The target was a DNA methylase.

Target sequence: MEPKFECAVQCISVSTDSFTNQSVYEIYLIDGGYFATDNQQNQIGVFRSMNGWDRFLTNNGQTVFKEVTK

Starting nanobody, numbered sequentially along the chain: EVQLVESGGGLVRAGGSLRLSCAASLRTSGFIIIEMGWFRQDPGKEREFVAAIDRNGGFTSYPDSVKGRFTISKDNARNAVYLQMNNLKPEDTAVYYCAVAAWDYSRGEPSMYWGQGTQVTVSS

Co-folded model of the target and the binder:
């Protein structure tokens, strides 16, 4: 399946090797799953917060993102 | 698999407070609890989001209807989440459900797990 751009998000949690605090990343939909491309160009699984609003988290819970809204 | 046990519900007069607790137990190794939260539901209606807290406790969220009155917190050592409900109103009457998003090696994304619910009734 071809990746489909979903939205841009800002990392709001503490920096890791994969994601830097305050940096903006892109979320893609691939085969029904959401992924963010990290600092090393790896596809990291993410999911939308249970609040159903503007937050995403990495599947391991280490990184929290906020959707960049217009 | 994750099992959730809620407690702390009951009957309280308007303006009162209650504290809900939820303990999560992991039945198999390899599960990671990523986000914990609370939902509530009246009969015949859809569940309404009430509060969430991320794994590290740094990021909470609440709808406007409870913001400033309800506070979610967690105890990582016990895999427990709490909901402090202050200045309760009759419209807060509902069954409150504990919810957990947990990730398992065998899955590509986290799964949602639910408690059986605890009744909160706020009388005028």

All structures and outcomes described here were predicted computationally, and no binding was measured.

The first variant, p.Gly30Tyr/p.Gly108Asp, ranked better than the starting nanobody and became the working design. Position 30 in CDR1 made no lasting contact before or after, and Asp108 in CDR3 lacked the backbone hydrogen bond that glycine had made to target Asn59. Binder Ile32 gained contact with target Asn60, while binder Arg55 lost its hydrogen bond to that residue's backbone. These shifts did not clearly explain the gain.

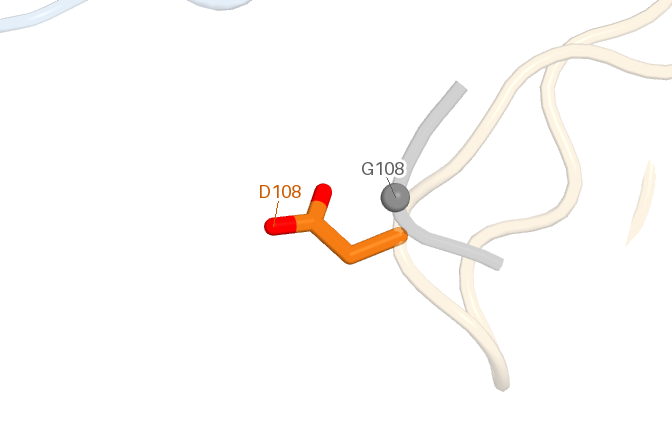
Close-up of p.Gly108Asp, with the old residue gray and the new one orange; target residues, blue in these close-ups, are too distant to appear. Each close-up shows one of several predicted models, with close polar atoms joined by dashes; the text follows the consensus of the predictions, so the two can differ.

The p.Phe59Met/p.Tyr105Phe variant ranked worse and was set aside. In CDR2, methionine preserved the phenylalanine's contacts with target Ile12 and Val64 but not with Ser13. In CDR3, removing the tyrosine hydroxyl eliminated a hydrogen bond to the backbone of target Asn59. Either loss could have contributed.

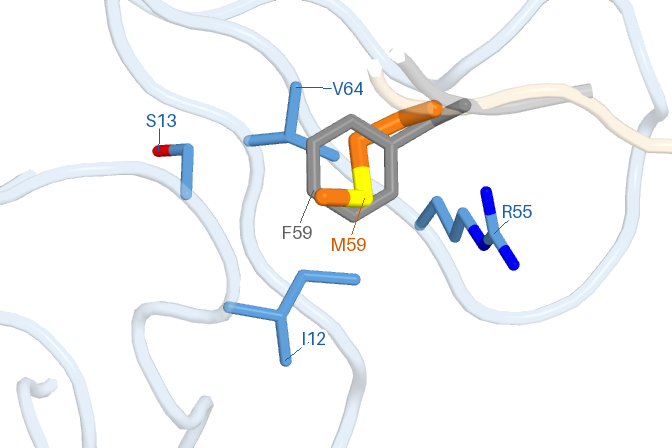
The p.Phe59Met mutation beside target Ile12, Ser13, Arg55 and Val64.

Two CDR2 mutations, p.Ala52Asp/p.Ser61Ala, were together computed to be unfavorable. Asp52 stayed against target Met50 and added hydrogen bonds to target Ser49 and Asn51. Ala61 touched target Trp53 but could not make the serine's hydrogen bond to Asn51, and binder Phe49 lost contact with Met50. The new polar contacts may not have repaid the cost of placing a carboxylate beside a hydrophobic side chain, or of removing the serine hydroxyl.

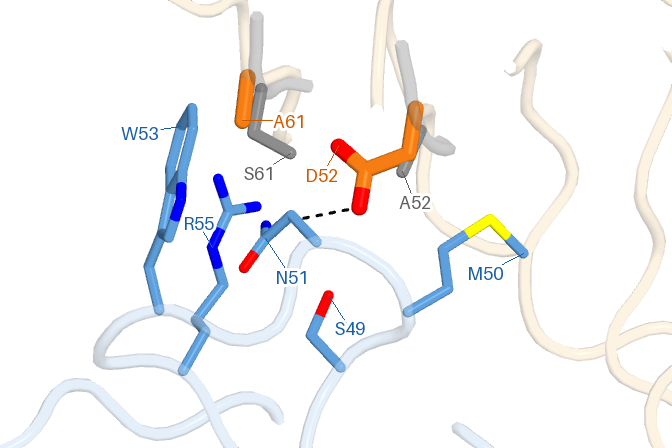
The p.Ala52Asp/p.Ser61Ala mutations with target Ser49, Met50, Asn51, Trp53 and Arg55.

On its own, p.Ser61Asn ranked far worse than the working design. The hydrogen bond from Ser61 to target Asn51 could no longer be assessed, because the variant could not be placed reliably on the target. Asparagine is also polar but is larger, which suggested that this site needed the size and geometry of a small hydroxyl side chain.

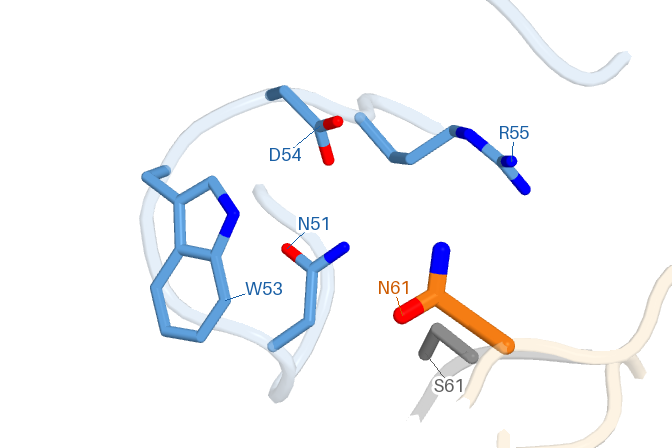
The p.Ser61Asn mutation near target Asn51, Trp53, Asp54 and Arg55.

The p.Phe59Val mutation was computed to be unfavorable. Valine still met target Ile12 and Val64 but fell short of Ser13. Hydrophobicity alone therefore seemed insufficient at this CDR2 position, where a longer side chain could cover more of the patch.

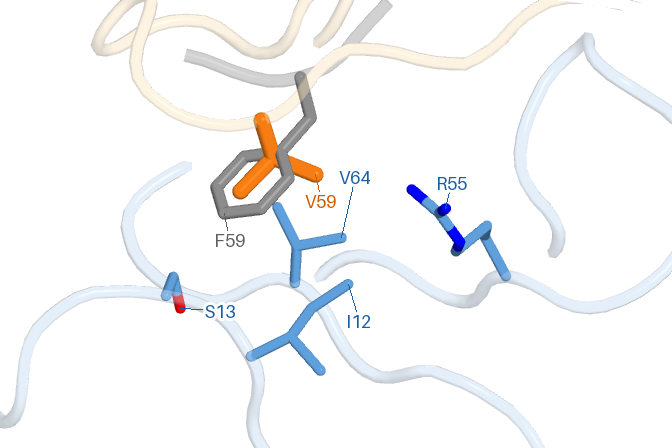
The p.Phe59Val mutation facing target Ile12, Ser13, Arg55 and Val64.

With p.Asp54Glu/p.Gly57Glu, the nanobody ranked better, and both CDR2 mutations were carried forward. Glu54, one methylene longer than aspartate, retained target Val64 and also reached target Leu57. Binder Gly57 had made no consistent contact, whereas Glu57 lay against target Ser13 and Val14 and hydrogen-bonded to the Val14 backbone. CDR3 also gained contacts with target Asn59 and Asn60, including a backbone hydrogen bond from Asp108 to Asn59. The wider footprint probably accounted for the gain, although neither mutation was tested alone.

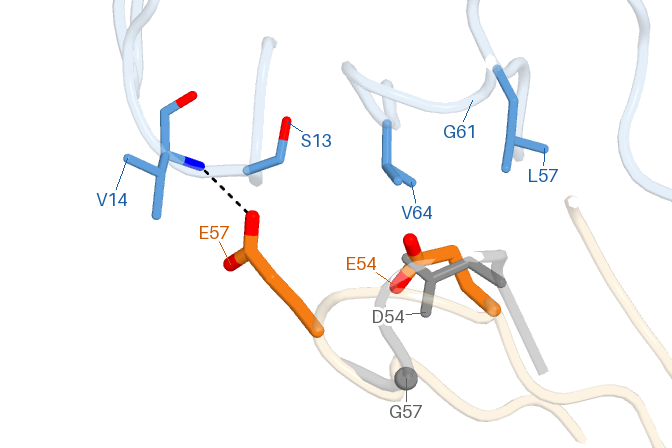
The p.Asp54Glu/p.Gly57Glu mutations with target Ser13, Val14, Leu57, Gly61 and Val64.

In CDR3, p.Met112Arg ranked worse than this new working design. Arginine still touched target Met50, but binder Ile34 and Trp103 lost contact with target Asn60, and the Asp108 backbone bond to target Asn59 disappeared. A charged group may have fitted poorly in the largely hydrophobic surroundings of Met50, disturbing the loops nearby.

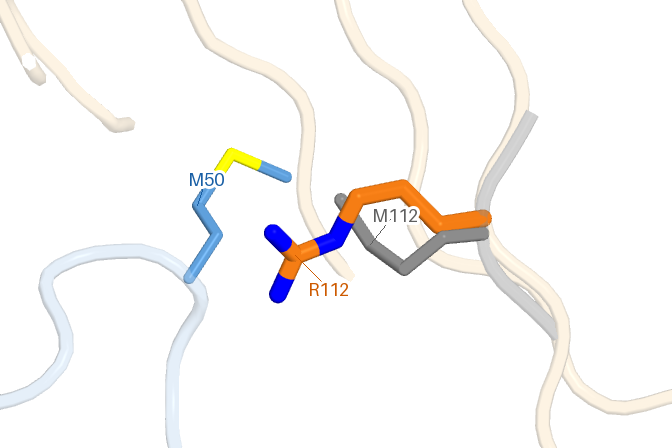
The p.Met112Arg mutation next to target Met50.

The p.Ile34Tyr/p.Glu57Gln combination was computed to be strongly unfavorable. In CDR1, Ile34 had touched target Phe47, Leu57, Asn60 and Gly61; tyrosine kept only Phe47 and Leu57. Gln57 preserved the glutamate's contacts and added a hydrogen bond to the backbone of target Gln62, while CDR3 lost contacts with target Asn59 and Asn60. The bulky ring at position 34 was the likelier cause, although the loss of charge at position 57 could not be excluded.

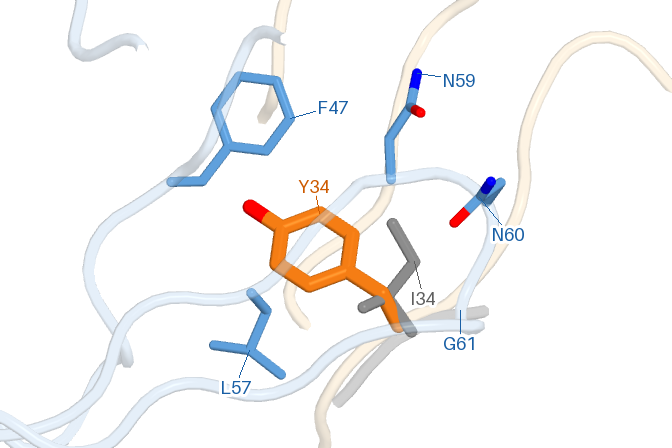
The p.Ile34Tyr mutation among target Phe47, Leu57, Asn59, Asn60 and Gly61.

The p.Glu35Ile/p.Met112Ile variant ranked far worse, and its position on the target was uncertain. Glu35 in CDR1 had rested against target Ser49 and Met50, hydrogen-bonding to Ser49 and to the Met50 backbone, bonds that an isoleucine side chain cannot make. At position 112, a branched residue replaced the flexible methionine that had touched target Met50. The two effects could not be separated.

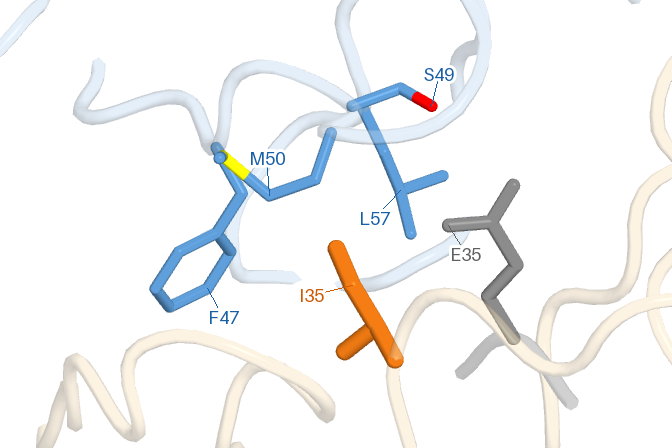
The p.Glu35Ile mutation near target Phe47, Ser49, Met50 and Leu57.

Introducing p.Ala52Tyr/p.Val100Leu was strongly unfavorable in the computation. Tyr52 kept the alanine's contact with target Met50, reached target Asn51 and hydrogen-bonded to target Arg55. However, binder Phe49 lost Met50, binder Ser61 lost its bond to Asn51, and binder Ile34 lost target Asn60. Position 100 in CDR3 only grazed Met50 with either side chain. The tyrosine may thus have made its contacts by crowding out those of its neighbors.

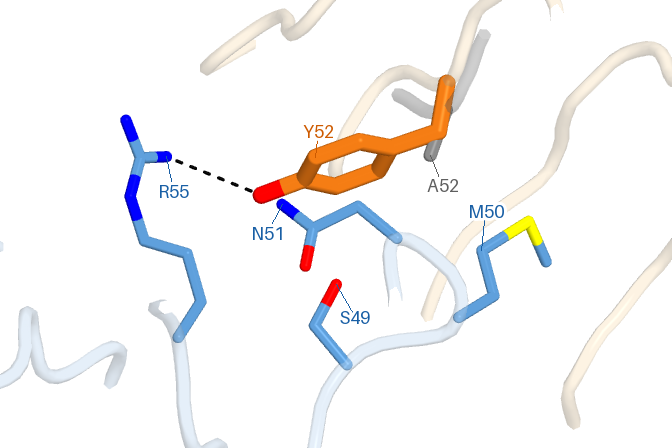
The p.Ala52Tyr mutation with target Ser49, Met50, Asn51 and Arg55.

For p.Thr60Glu/p.Met112Asp, the ranking was far worse and the nanobody adopted a different pose. The backbone hydrogen bond from CDR2 position 60 to target Arg55 was lost. Asp112 no longer contacted target Met50 and only brushed target Asn51 and Trp53. As with arginine, a charge at position 112 may have been poorly tolerated, but Glu60 could also have driven the rearrangement.

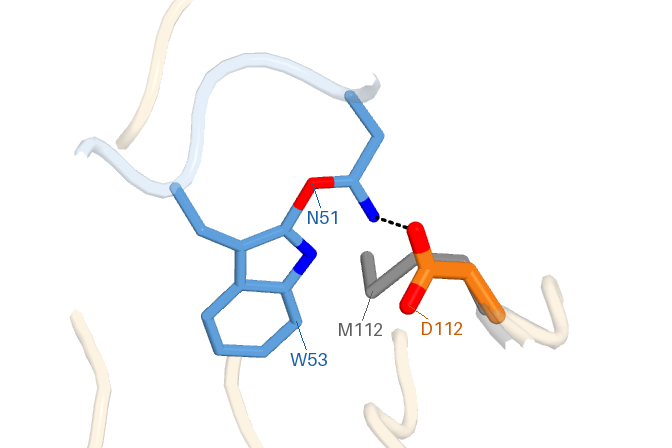
The p.Met112Asp mutation near target Asn51 and Trp53, with the previous binder superposed on the variant's pose.

The p.Ile34Val/p.Phe59Pro pair ranked worse. The shorter Val34 retained target Phe47, Asn60 and Gly61 but missed Leu57. Pro59 touched target Ile12 and Arg55, giving up Ser13 and Val64. Nearby, binder Asn56 and Glu57 lost their hydrogen bonds to the backbones of target Gly61 and Val14, respectively. Proline may have reshaped CDR2, in addition to both mutations reducing hydrophobic coverage.

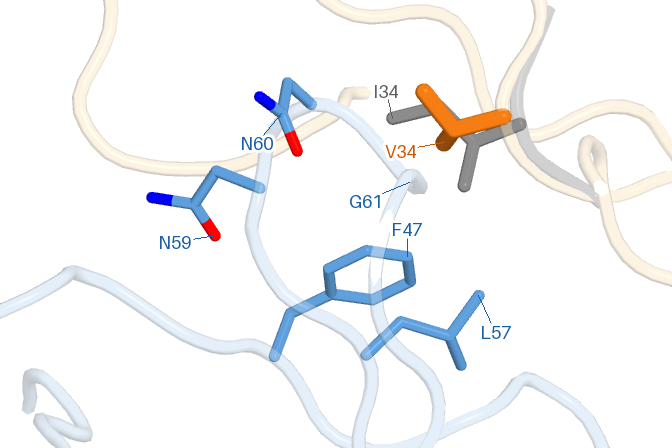
The p.Ile34Val mutation among target Phe47, Leu57, Asn59, Asn60 and Gly61.

The computed effect of p.Glu35Leu/p.Pro110Leu was strongly unfavorable, and no dependable arrangement of the complex emerged. Leu35, like isoleucine, could not supply the glutamate's hydrogen bonds to target Ser49 and Met50. In CDR3, leucine replaced a compact proline that had sat against target Phe47 and Asn59. The result again pointed toward position 35, but left the effect of Leu110 unknown.

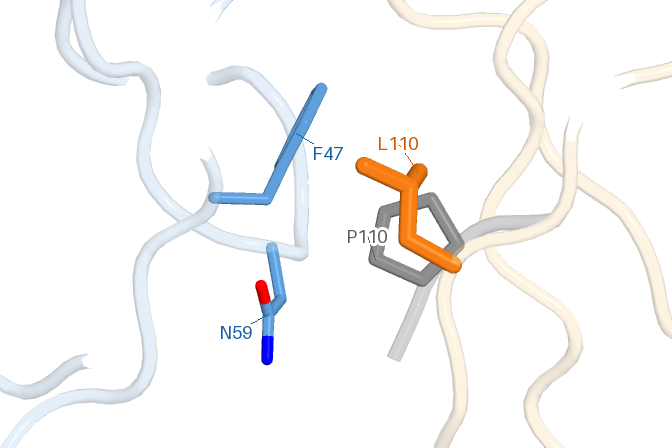
The p.Pro110Leu mutation near target Phe47 and Asn59, with the variant superposed on the working design's pose.

The single mutation p.Pro110Val was computed to be favorable and was added to the working design. Valine contacted target Phe47 and Asn59, just as proline had, so the contacts did not account for the improvement. Its branched side chain may have fitted the aromatic ring more closely, or removing proline may have relaxed the CDR3 backbone.

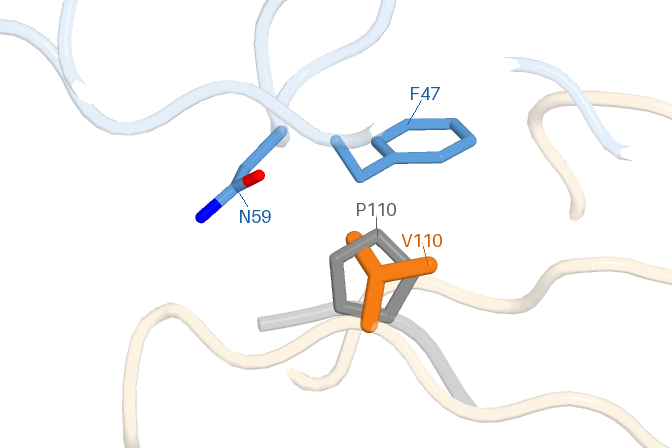
The p.Pro110Val mutation against target Phe47 and Asn59.

Relative to that design, p.Ile34Tyr/p.Asn56Thr ranked far worse. Tyr34 kept target Phe47 and Gly61 and exchanged Asn60 for Asn59, hydrogen-bonding to its backbone. Thr56 in CDR2 lost the asparagine's hydrogen bond to the backbone of target Gly61. In CDR3, Ala101, Trp103 and Asp108 lost contacts with target Phe47, Asn60 and Asn59, respectively. Both Tyr34 variants had thus weakened CDR3 contacts, suggesting that the ring was too large, though neither isolated it.

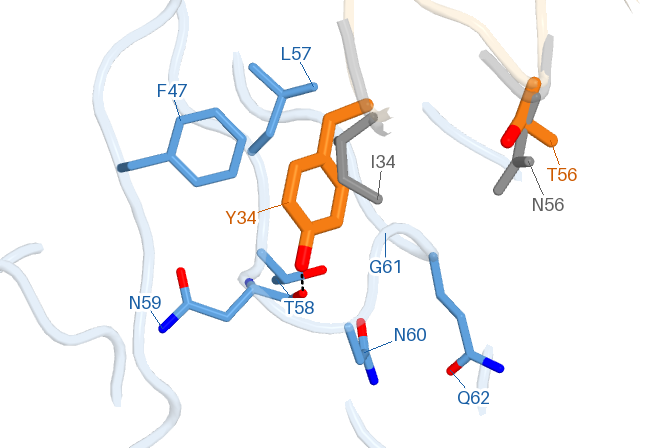
The p.Ile34Tyr/p.Asn56Thr mutations with target Phe47 and the stretch from Leu57 to Gln62.

The p.Glu35Thr variant also ranked far worse, with no trustworthy placement on the target. This mutation stood alone, showing that replacing Glu35 was enough to undermine the predicted complex. Threonine is polar but short and uncharged, and presumably could not reproduce the hydrogen bonds to target Ser49 and the Met50 backbone. Together with the isoleucine and leucine variants, it suggested that both the reach and the carboxylate of glutamate mattered.

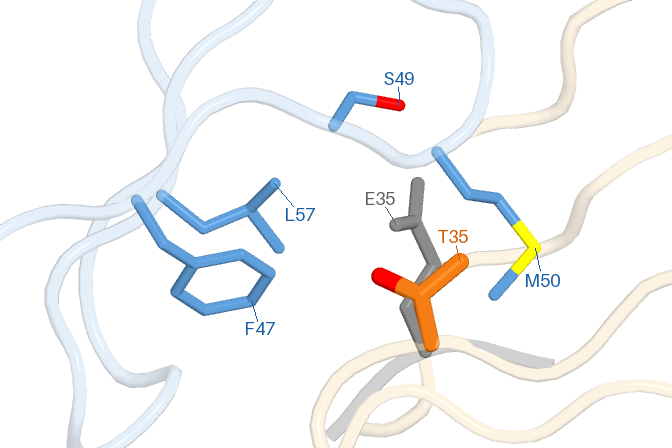
The p.Glu35Thr mutation near target Phe47, Ser49, Met50 and Leu57, with the variant superposed on the working design's pose.

In CDR1, p.Ile33Val left the ranking essentially unchanged and was not retained. Neither side chain engaged the target consistently, so removing a methyl group here probably had little bearing on the interface.

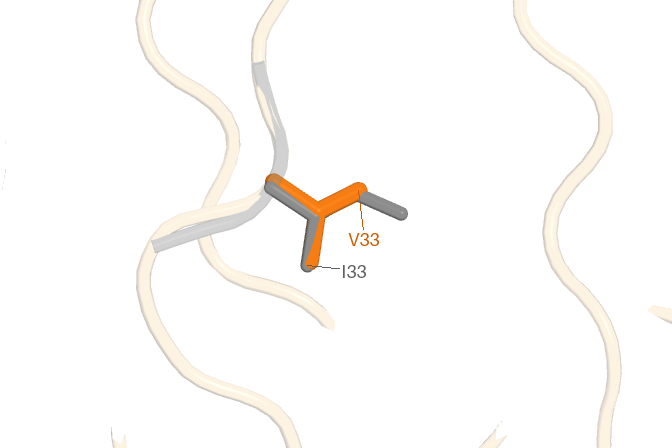
The p.Ile33Val mutation, with no target residue near enough to be drawn.

Tested alone, p.Phe59Met was computed to be about neutral, and phenylalanine was kept. This time methionine covered target Ile12, Ser13 and Val64, although binder Asn56 lost its hydrogen bond to the backbone of target Gly61. An aromatic ring therefore seemed dispensable if the side chain spanned the patch. The earlier penalty with methionine may have come from the accompanying p.Tyr105Phe or from the different background.

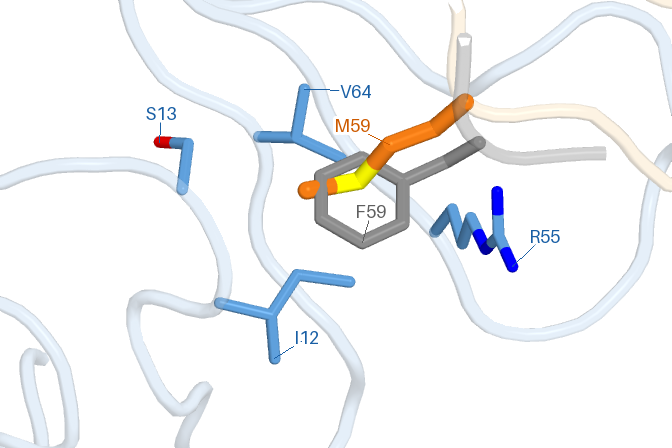
The p.Phe59Met mutation beside target Ile12, Ser13, Arg55 and Val64.

The best design overall carried p.Gly30Tyr/p.Asp54Glu/p.Gly57Glu/p.Gly108Asp/p.Pro110Val. It ranked far better than the starting nanobody, and its interface was predicted with confidence. In this model, Asp108 hydrogen-bonded to target Asn59 through both its backbone and its side chain.

Final sequence: EVQLVESGGGLVRAGGSLRLSCAASLRTSYFIIIEMGWFRQDPGKEREFVAAIERNEGFTSYPDSVKGRFTISKDNARNAVYLQMNNLKPEDTAVYYCAVAAWDYSRDEVSMYWGQGTQVTVSS

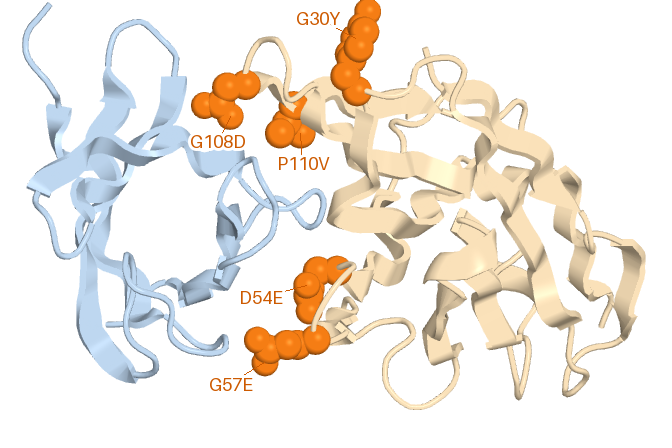
The whole final complex, with the target pale blue, the binder pale orange and the side chains that differ from the start shown as orange spheres.

Overall, the predictions favored a binder that enclosed target Met50 with mostly hydrophobic side chains: framework Phe39 and Phe49, together with Ala52, Ala99 and Met112. Beside this cluster, they favored two specific polar residues, binder Glu35 reaching target Ser49 and the Met50 backbone, and the small binder Ser61 bonding to target Asn51. Around target Phe47 and the Asn59 to Gly61 loop, the preferred binder residues were aliphatic and of moderate size, Ile34 and Val110, supported by Ala101, Trp103 and Asp108. Target Ile12, Ser13 and Val64 were best served by a large hydrophobic residue at binder position 59, either phenylalanine or methionine. Glutamates at binder positions 54 and 57, favorable as a pair, extended that edge of the interface to target Val14.

The predictions argued against replacing binder Glu35 or Ser61, placing a charge at position 112, or shortening position 59. Less certainly, because the mutations came in pairs, they disfavored tyrosine at position 34 and a bulky or charged residue at position 52. New hydrogen bonds did not rescue variants that gave up established contacts around target Met50 or the Asn59 loop.